# Mutating a minibinder against a glutathione transferase

The target was glutathione transferase from Mycena citricolor.

Target sequence: MVLKLYGYTTSICTRRVALVAKELGVPYELIPVDIMIGAQKASEHLARNPFGLVPTINARILCADFADDGFTLFESRAISRYLVAQHGNGSTLVPDPKNIQATALFEQAMSMENNHFDPLALDIMVEAVFNRMRGLKTDEAKLNASIESLHAKLDVYEKILSSQKYLAGSTLTIADLIHLPWLYALGHAKFDAFTGRPSVTRWYEEMSVRESWQAVKDGA

Starting binder sequence: GKTREEKIQEIKEKFEKSYGDHKAKLKELEKQLRETERQLKEVEGEPDSPEAKYLRNKKFYLLVMIFFVEGGMENDVEQFIKKVAKELAKN

Predicted starting complex, target first:
């Protein structure tokens, strides 16, 4: 009966899934994917996630008359949709699929996050933080270009959020929530998403005080 | 209701618990980092061995965890200051 979340506690993608589970009141057991393990146990993880990294879920417990049937899924955004569809029970975190316009706006917002926000957040964190931890030099030109680009994308977010409460419209969806781990991490890396952007600020602060996020912000 | 003083005391207690939990986690992670670094010295002559690769990955993920715990501690301080200031401004 308990969802198994395979991931690393501080992973952006693992916290993204954990946040959605907490929003839905869905209990899960975090099973650490020990990326520190030897090659033998790495093969077990790759069987669940062929792209090599977290999160992966075992949904066997979620659905069945037979609780021993396994369903596995990877990609945090796909897992988030699955959790709402299977365990949402009236949740509006994903629009009713029969509402075609709401679904289209939701998918537009999910695409915005995936294509315009996530890659730039990742590039900034790699150059500003992760490369230094590996003993690699920061590519300063790439870092500065990524910072400028993310500011430009957030100015677009500001325009959207100045005229509607959330990215997909008037109702909070996972398209909003999945930004939280990166925005929190970027703040630790001293990227200022908020000065000059009162609507982005309002949007982030409203989401950041939610009990679901508070429970996982520092570890799934 | 609660008095202003009672609300501020609750804010202080929540801060002290969260900051203390983060500090304890940081101490444990730093201990693991020192041990991992010690083990890396033991295999420095075999940098392409499975053990050396495992230990370098472990070190990287410990550093990532330390980064997030330190960020959480900074956030604890910032939120404490903001919440106390907000409470004082109500009256």
């Amino acid at each position: 009966m308990v969802l198994k979340l395979y991931g690393y506690t501080t992973s952006i993608c693992t916290r993204r899934v954990a946040l959605v589970a907490k929003e839905l009141g869905v209990p899960y057991e975090l099973i650490p994917v020990d990326i520190m393990i030897g090659a033998q146990k790495a093969s077990e993880h790759l069987a669940r996630n062929p792209f090599g990294l977290v999160p992966t879920i075992n949904a066997r417990i979620l659905c069945a008359d037979f609780a021993d049937d396994g369903f596995t899924l990877f990609e945090s955004r796909a897992i988030s949709r699955y959790l709402v569809a299977q365990h949402g029970n009236g949740s509006t975190l994903v629009p009713d699929p029969k509402n075609i316009q709401a679904t289209a706006l939701f998918e537009q917002a999910m695409s915005m996050e995936n294509n315009h926000f996530d890659p730039l957040a990742l590039d900034i964190m790699v150059e500003a933080v992760f490369n230094r931890m590996r003993g690699l030099k920061t590519d300063e030109a790439k870092l500065n270009a990524s910072i400028e680009s993310l500011h430009a994308k957030l100015d677009v977010y500001e325009k959207i959020l100045s005229s509607q409460k959330y990215l997909a419209g008037s109702t909070l969806t996972i398209a909003d929530l999945i930004h939280l781990p990166w925005l929190y991490a970027l703040g630790h890396a001293k990227f200022d998403a908020f000065t000059g952007r009162p609507s982005v600020t309002r949007w982030y602060e409203e989401m950041s005080v939610r009990e679901s996020w508070q429970a996982v912000k520092d570890g799934a | 209701g609660k008095t202003r003083e009672e609300k501020i005391q609750e804010i202080k207690e929540k801060f002290e618990k969260s900051y203390g939990d983060h500090k304890a986690k940081l101490k444990e992670l730093e201990k693991q980092l020192r041990e991992t670094e010690r083990q890396l010295k033991e295999v420095e002559g075999e940098p392409d061995s499975p053990e050396a690769k495992y230990l370098r990955n472990k070190k990287f993920y410990l550093l990532v965890m330390i980064f997030f715990v330190e960020g959480g501690m900074e956030n604890d301080v910032e939120q404490f200051i903001k919440k106390v200031a907000k409470e004082l401004a109500k009256n």

Every structure and binding outcome described here was predicted by computation, and none was measured.

## Step 1: V64I

V64I against the starting design, which served as the first template: the predicted advantage in binding went to the template. V64, in the binder's second helix, rested against target F130, and isoleucine met the same ring without gaining another partner. The extra methyl group appeared to add nothing useful, but the contacts did not explain why it did harm. Valine stayed.

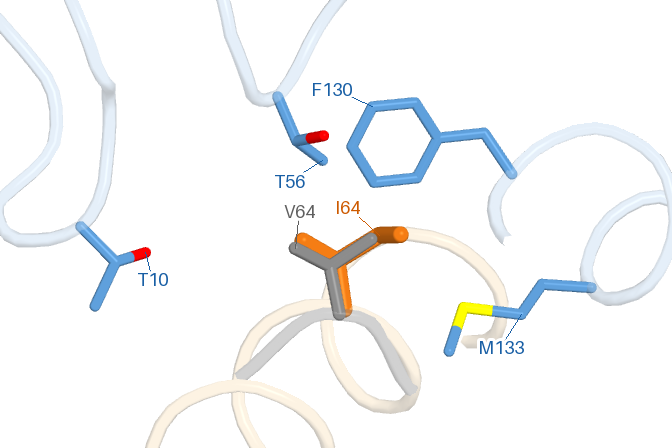
V64I near target T10, F130 and M133, with the old side chain in gray, the new one in orange and target residues in blue. Here and below, any dashes link polar atoms that lie close in one sampled model; the text counts only contacts that most of the models share.

## Step 2: H22N, L63Y and F68Y

With the template as the baseline, H22N, L63Y and F68Y together sharply lowered predicted affinity. In the template, H22 in the first helix hydrogen-bonded to target D218. On the second helix, L63 lay against target M133, and F68 sat among target T10, R15 and A185.

The variant could not be placed reliably on the target, so its contacts were unknown. A shorter side chain at 22, a bulkier one at 63 or a hydroxyl needing a partner at 68 could each have contributed. None of the mutations was kept.

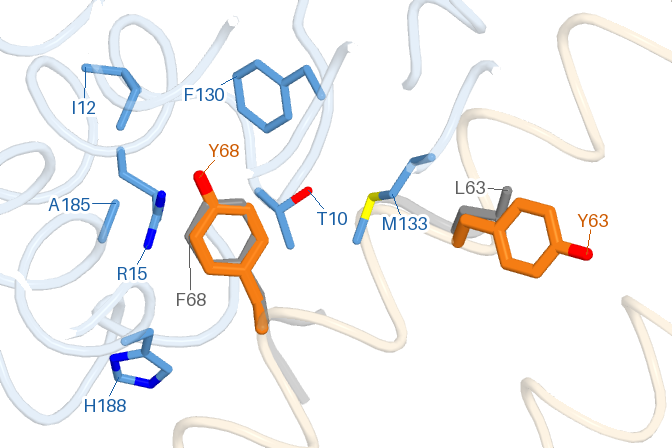
F68Y and L63Y, with target T10, R15, F130, M133 and A185.

## Step 3: G71L

G71L versus the template: much weaker predicted binding. G71, in the second helix, only grazed target H188, and the leucine variant had no dependable bound arrangement. A glycine with little contact can look like spare room, but it can also mark a place where a helix passes too close to its partner to fit a large side chain. Crowding was a plausible reading here, and glycine was retained.

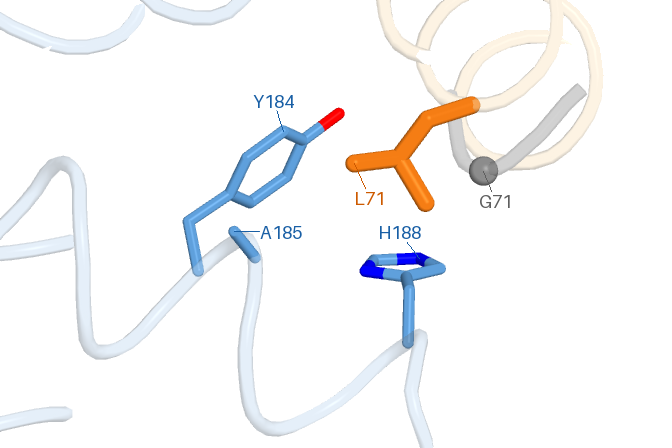
G71L beside target Y184, A185 and H188.

## Step 4: Y54H and V64K

Y54H with V64K left the binder's modelled hold on the target tighter than the template's. Histidine at 54, earlier in the second helix, kept the contacts that tyrosine had made with target loop residues M36 and I37. Lysine at 64 preserved the contact with target F130, extended to M133 and formed a hydrogen bond to target Y8. Meanwhile, binder M65 lost its packing against that tyrosine.

Lysine's long hydrocarbon stem can lie along nonpolar groups while its amine reaches a hydroxyl, which may have suited this mixed surface. Neither mutation was tested alone, so the gain belonged to the pair. Both entered the template.

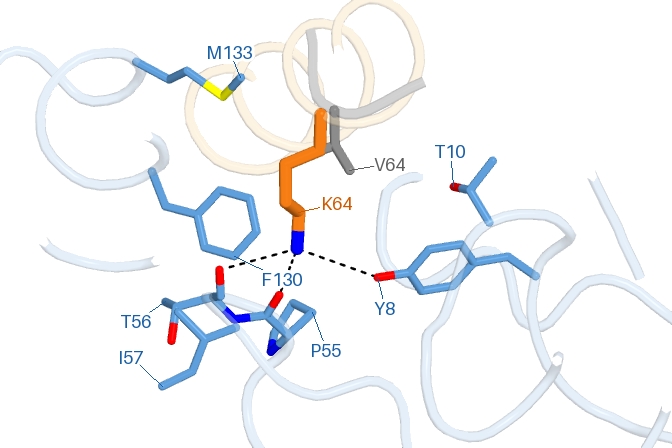
V64K among target Y8, T10, F130 and M133.

## Step 5: K58Y and G71D

K58Y with G71D was predicted to be highly unfavorable for binding. K58, in the second helix, had leaned on target M36, while G71 lay just within reach of target H188. No trustworthy complex emerged for the variant. Aspartate might have crowded position 71, as suspected for leucine, with the added cost of burying a charge, although the new ring at 58 could also have mattered. The template was unchanged.

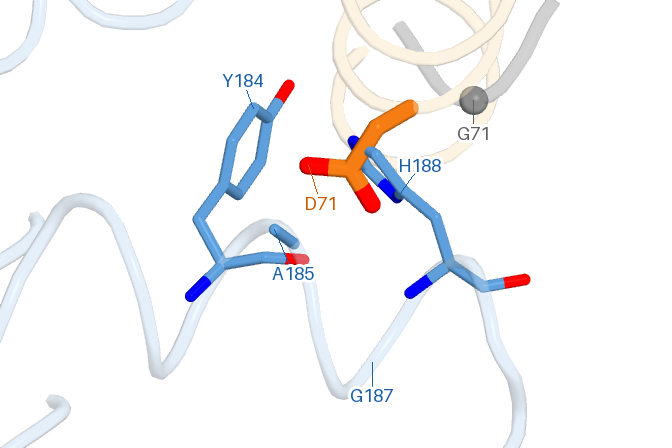
G71D overlaid on the template's pose, near target Y184, A185, G187 and H188.

## Step 6: H54W and F68Q

Following H54W and F68Q, the binder was expected to bind far less tightly than the template. H54 had touched target M36 and I37, and F68 in this template lay against target T10 and A185. The variant's position was too uncertain to assign contacts. Glutamine replaced a flat, nonpolar ring with a polar amide, a likely cost in packing, but its effect could not be separated from that of the larger tryptophan. Both were dropped.

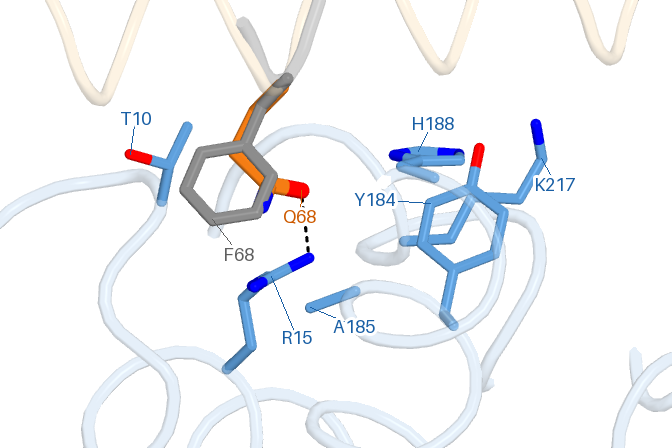
F68Q with target T10, R15, A185 and H188.

## Step 7: H22Y and H54F

H22Y and H54F against the template: the template had the advantage in computed binding. Y22 kept the hydrogen bond and packing with target D218 and added a hydrogen bond to target K217. F54 still met target M36 but no longer touched I37.

An added hydrogen bond was therefore no guarantee of a better design. Reduced contact with the target loop may have outweighed it, or tyrosine may have carried a cost of its own. Both histidines remained.

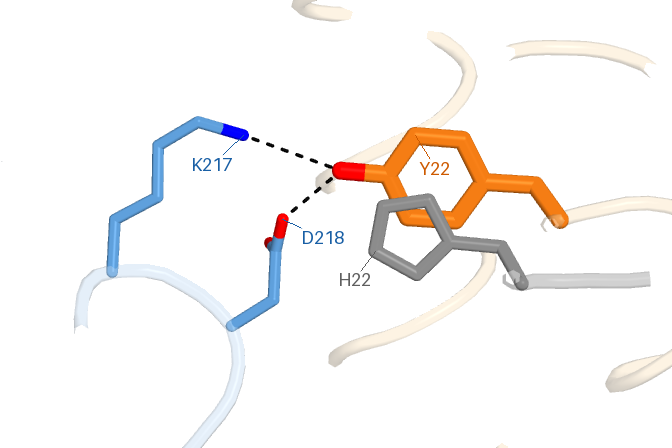
H22Y next to target K217 and D218.

## Step 8: K25H, H54K and G71T

Relative to the template, K25H, H54K and G71T greatly reduced predicted affinity. K25, in the first helix, had only brushed target D218, H54 had covered target M36 and I37, and G71 had skimmed target H188. The prediction gave no reliable placement for the variant. Threonine branches close to the backbone, so the result was consistent with limited space at 71, though the accompanying mutations left the cause open. The template stood.

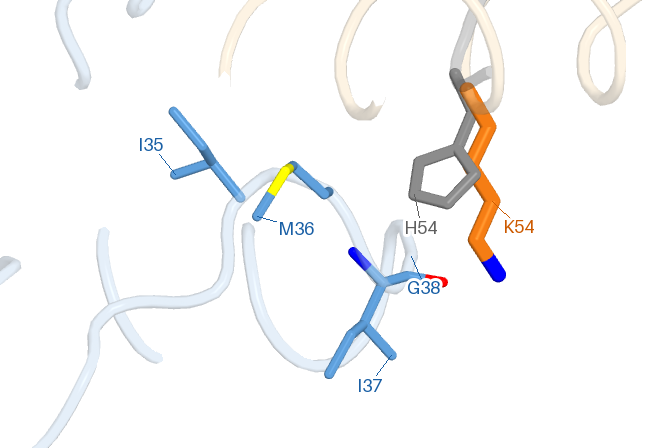
H54K superimposed on the template's pose, beside target I35, M36, I37 and G38.

## Step 9: K58E and L63E

K58E and L63E versus the template: far weaker modelled binding. Both original side chains had rested on target methionines, K58 on M36 and L63 on M133. The variant lacked a credible binding mode. Methionine offers a carboxylate no compensating charge, so placing glutamates against these nonpolar groups probably cost hydration for little return. Their separate effects were unknown, and neither was carried forward.

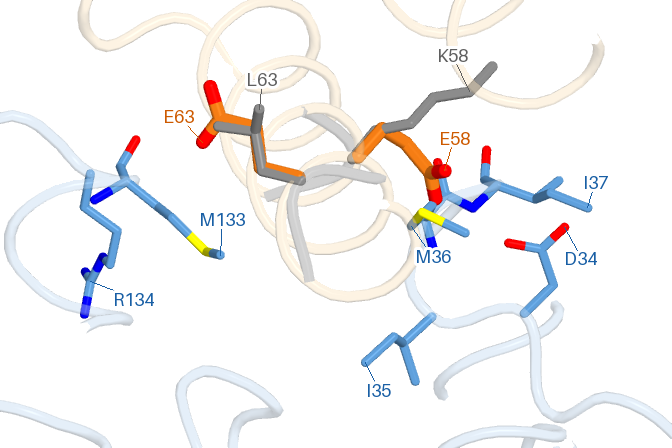
K58E and L63E overlaid on the template's pose, with target D34, M36, M133 and R134.

## Step 10: F68I

F68I left the predicted hold on the target much looser than the template's. The phenylalanine had fitted against target T10 and A185, and with isoleucine the binder could no longer be positioned with confidence. Because this mutation came alone, it showed that a nonpolar side chain was not sufficient here. The site seemed to need the reach or flat shape of the ring, and F68 was kept.

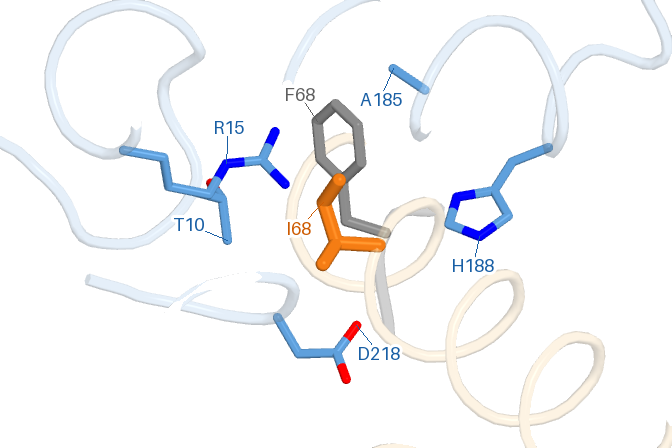
F68I near target T10, R15, A185 and H188.

## Step 11: F68E

F68E was strongly unfavorable for computed binding compared with the template. It removed the same ring from target T10 and A185, and no replacement contacts could be established. Target R15 was nearby and might have seemed a partner for glutamate, but any such attraction apparently failed to make up for the lost packing. Phenylalanine again stayed.

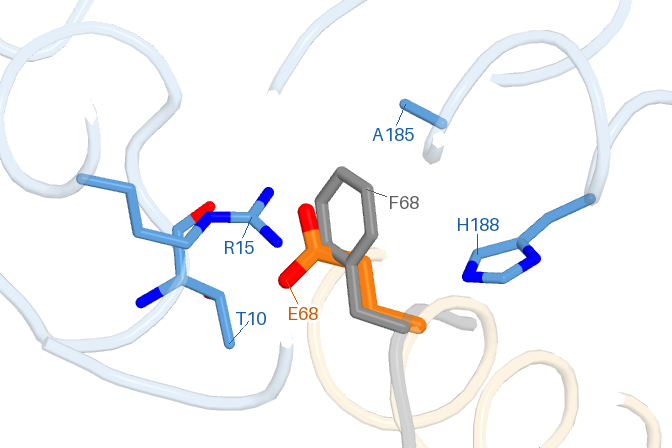
F68E laid over the template's pose, among target T10, R15, A185 and H188.

## Step 12: H22K

Following H22K, the binder was predicted to bind more tightly than the template. Lysine continued to lie against target D218 and replaced histidine's hydrogen bond with a salt bridge. Elsewhere, binder N75 gained a hydrogen bond to target K217.

Histidine is mostly uncharged at neutral pH, whereas lysine carries a positive charge on a flexible arm. Better pairing with the aspartate was the likely source of this single mutation's benefit. K22 joined H54 and K64 in the template.

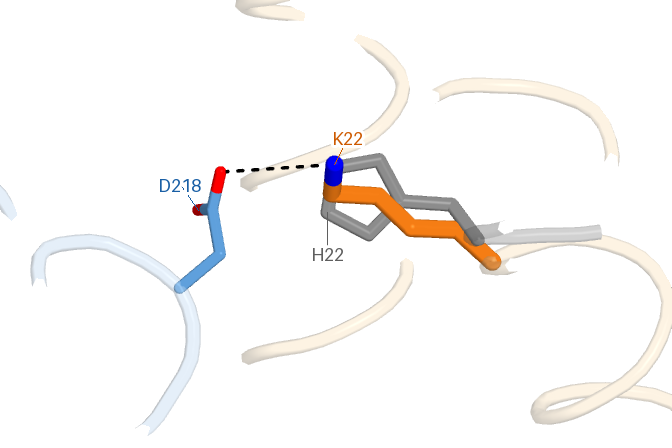
H22K beside target D218.

## Step 13: L63M and G71Y

L63M and G71Y against the template: a large predicted advantage to the template. L63 had contacted target M133, and G71 had made only glancing contact with target H188. How the variant would sit was unresolved. Methionine preserved the nonpolar character of 63, making the bulky tyrosine the more likely cause in light of G71L, though this step did not isolate it. Both mutations were set aside.

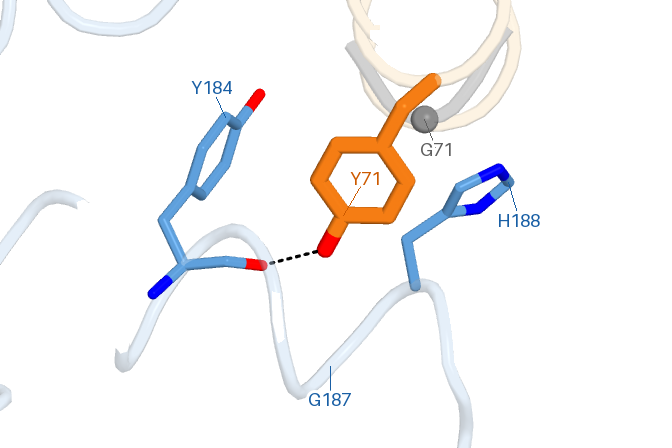
G71Y with target Y184, G187 and H188.

## Step 14: K64V, M65D and V69T

With the template as the baseline, K64V, M65D and V69T, all in the second helix, raised predicted affinity. By this point K64 touched target F130 and M133 but no longer showed its hydrogen bond to Y8, and the restored valine kept only F130. M65 had scarcely reached target T10, whereas D65 hydrogen-bonded to target Y8 and T10 and lay against Y8. Position 69 made no consistent target contact before or after.

Farther away, binder N57 gained a hydrogen bond to the backbone of target I35, F68 reached target H188, and K82 formed a salt bridge with target E205. Binder N75 lost its hydrogen bond to target K217.

A carboxylate accepts hydrogen bonds well from tyrosine and threonine hydroxyls, making D65 an attractive explanation, but the gain could only be assigned to the combination. All three mutations were adopted.

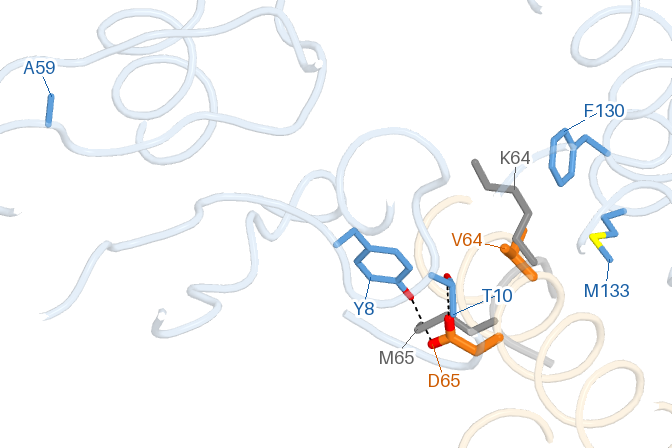
K64V and M65D near target Y8, T10, F130 and M133.

## Step 15: K58V, V64M and F67I

K58V, V64M and F67I versus the template: much weaker expected binding. K58 had met target M36, and V64 had met target F130. F67, also in the second helix, had nestled among target M125, V129, M133, H188 and A189. The variant gave no convincing complex. Losing the ring from that largely nonpolar pocket seemed a likely cost, but the other mutations could have contributed. None was retained.

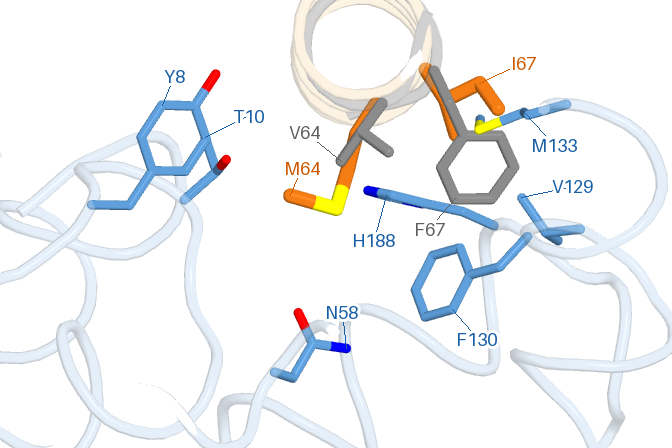
F67I and V64M, with target Y8, V129, F130, M133 and H188.

## Step 16: F67I

F67I alone left the modelled hold far looser than the template's. Once more the binder had no reliable placement, so this mutation was sufficient for a large loss, although that did not show K58V or V64M to be harmless. The shorter, branched isoleucine probably could not span the pocket from target M125, V129 and M133 across to H188 and A189. The template kept F67.

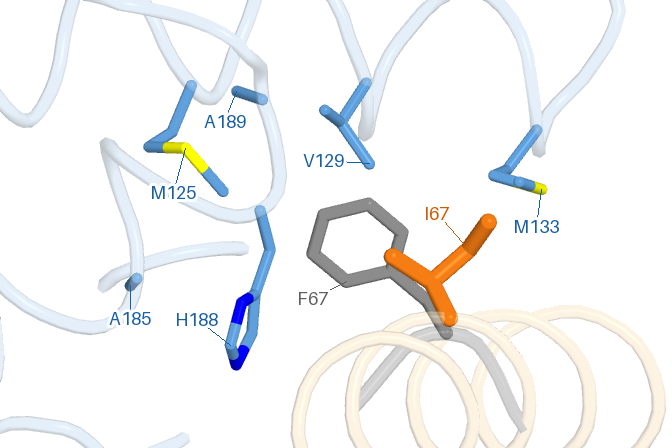
F67I among target M125, V129, M133, H188 and A189.

## The best design and what the predictions favored

The best design came from step 14 and was predicted to bind far better than the starting sequence, with a confidently modelled interface. It carried H22K, Y54H, M65D and V69T, with position 64 back at valine.

Final binder sequence: GKTREEKIQEIKEKFEKSYGDKKAKLKELEKQLRETERQLKEVEGEPDSPEAKHLRNKKFYLLVDIFFTEGGMENDVEQFIKKVAKELAKN

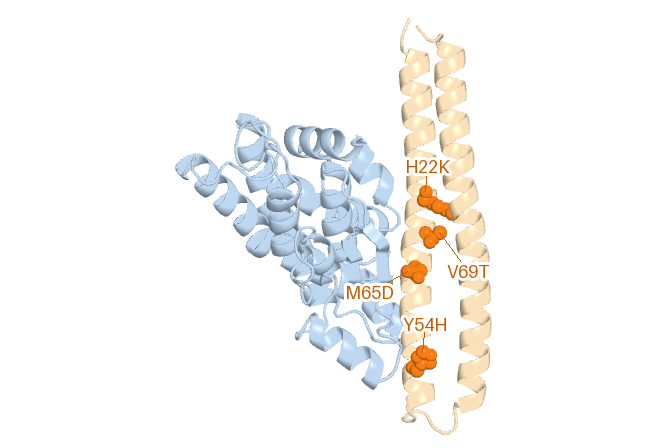
The final complex, with the target in pale blue, the binder in pale orange and side chains that differ from the start as orange spheres.

The predictions favored a binder whose second helix presented a nonpolar face built around F67 and F68. F67 occupied the pocket between target helices, and F68 lay against target T10, R15, A185 and H188. Binder F60, L63 and V64 covered the target patch around F130 and M133, while H54, K58 and Y61 met the target loop from I35 to I37.

Around that core, the favored polar residues had specific partners. The clearest case was lysine at 22 opposite target D218. Aspartate at 65, facing target Y8 and T10, and histidine at 54 were supported only in combination with other mutations. Binder E74, D76 and K82 formed salt bridges with target K190, K217 and E205, respectively, but were never varied.

The predictions argued against isoleucine at 64 and, as a pair, glutamates at 58 and 63 facing the target's methionines. Above all, they favored keeping phenylalanine at 67 and 68, where even nonpolar isoleucine fared badly, and glycine at 71, where every variant with a side chain was predicted to bind far less well.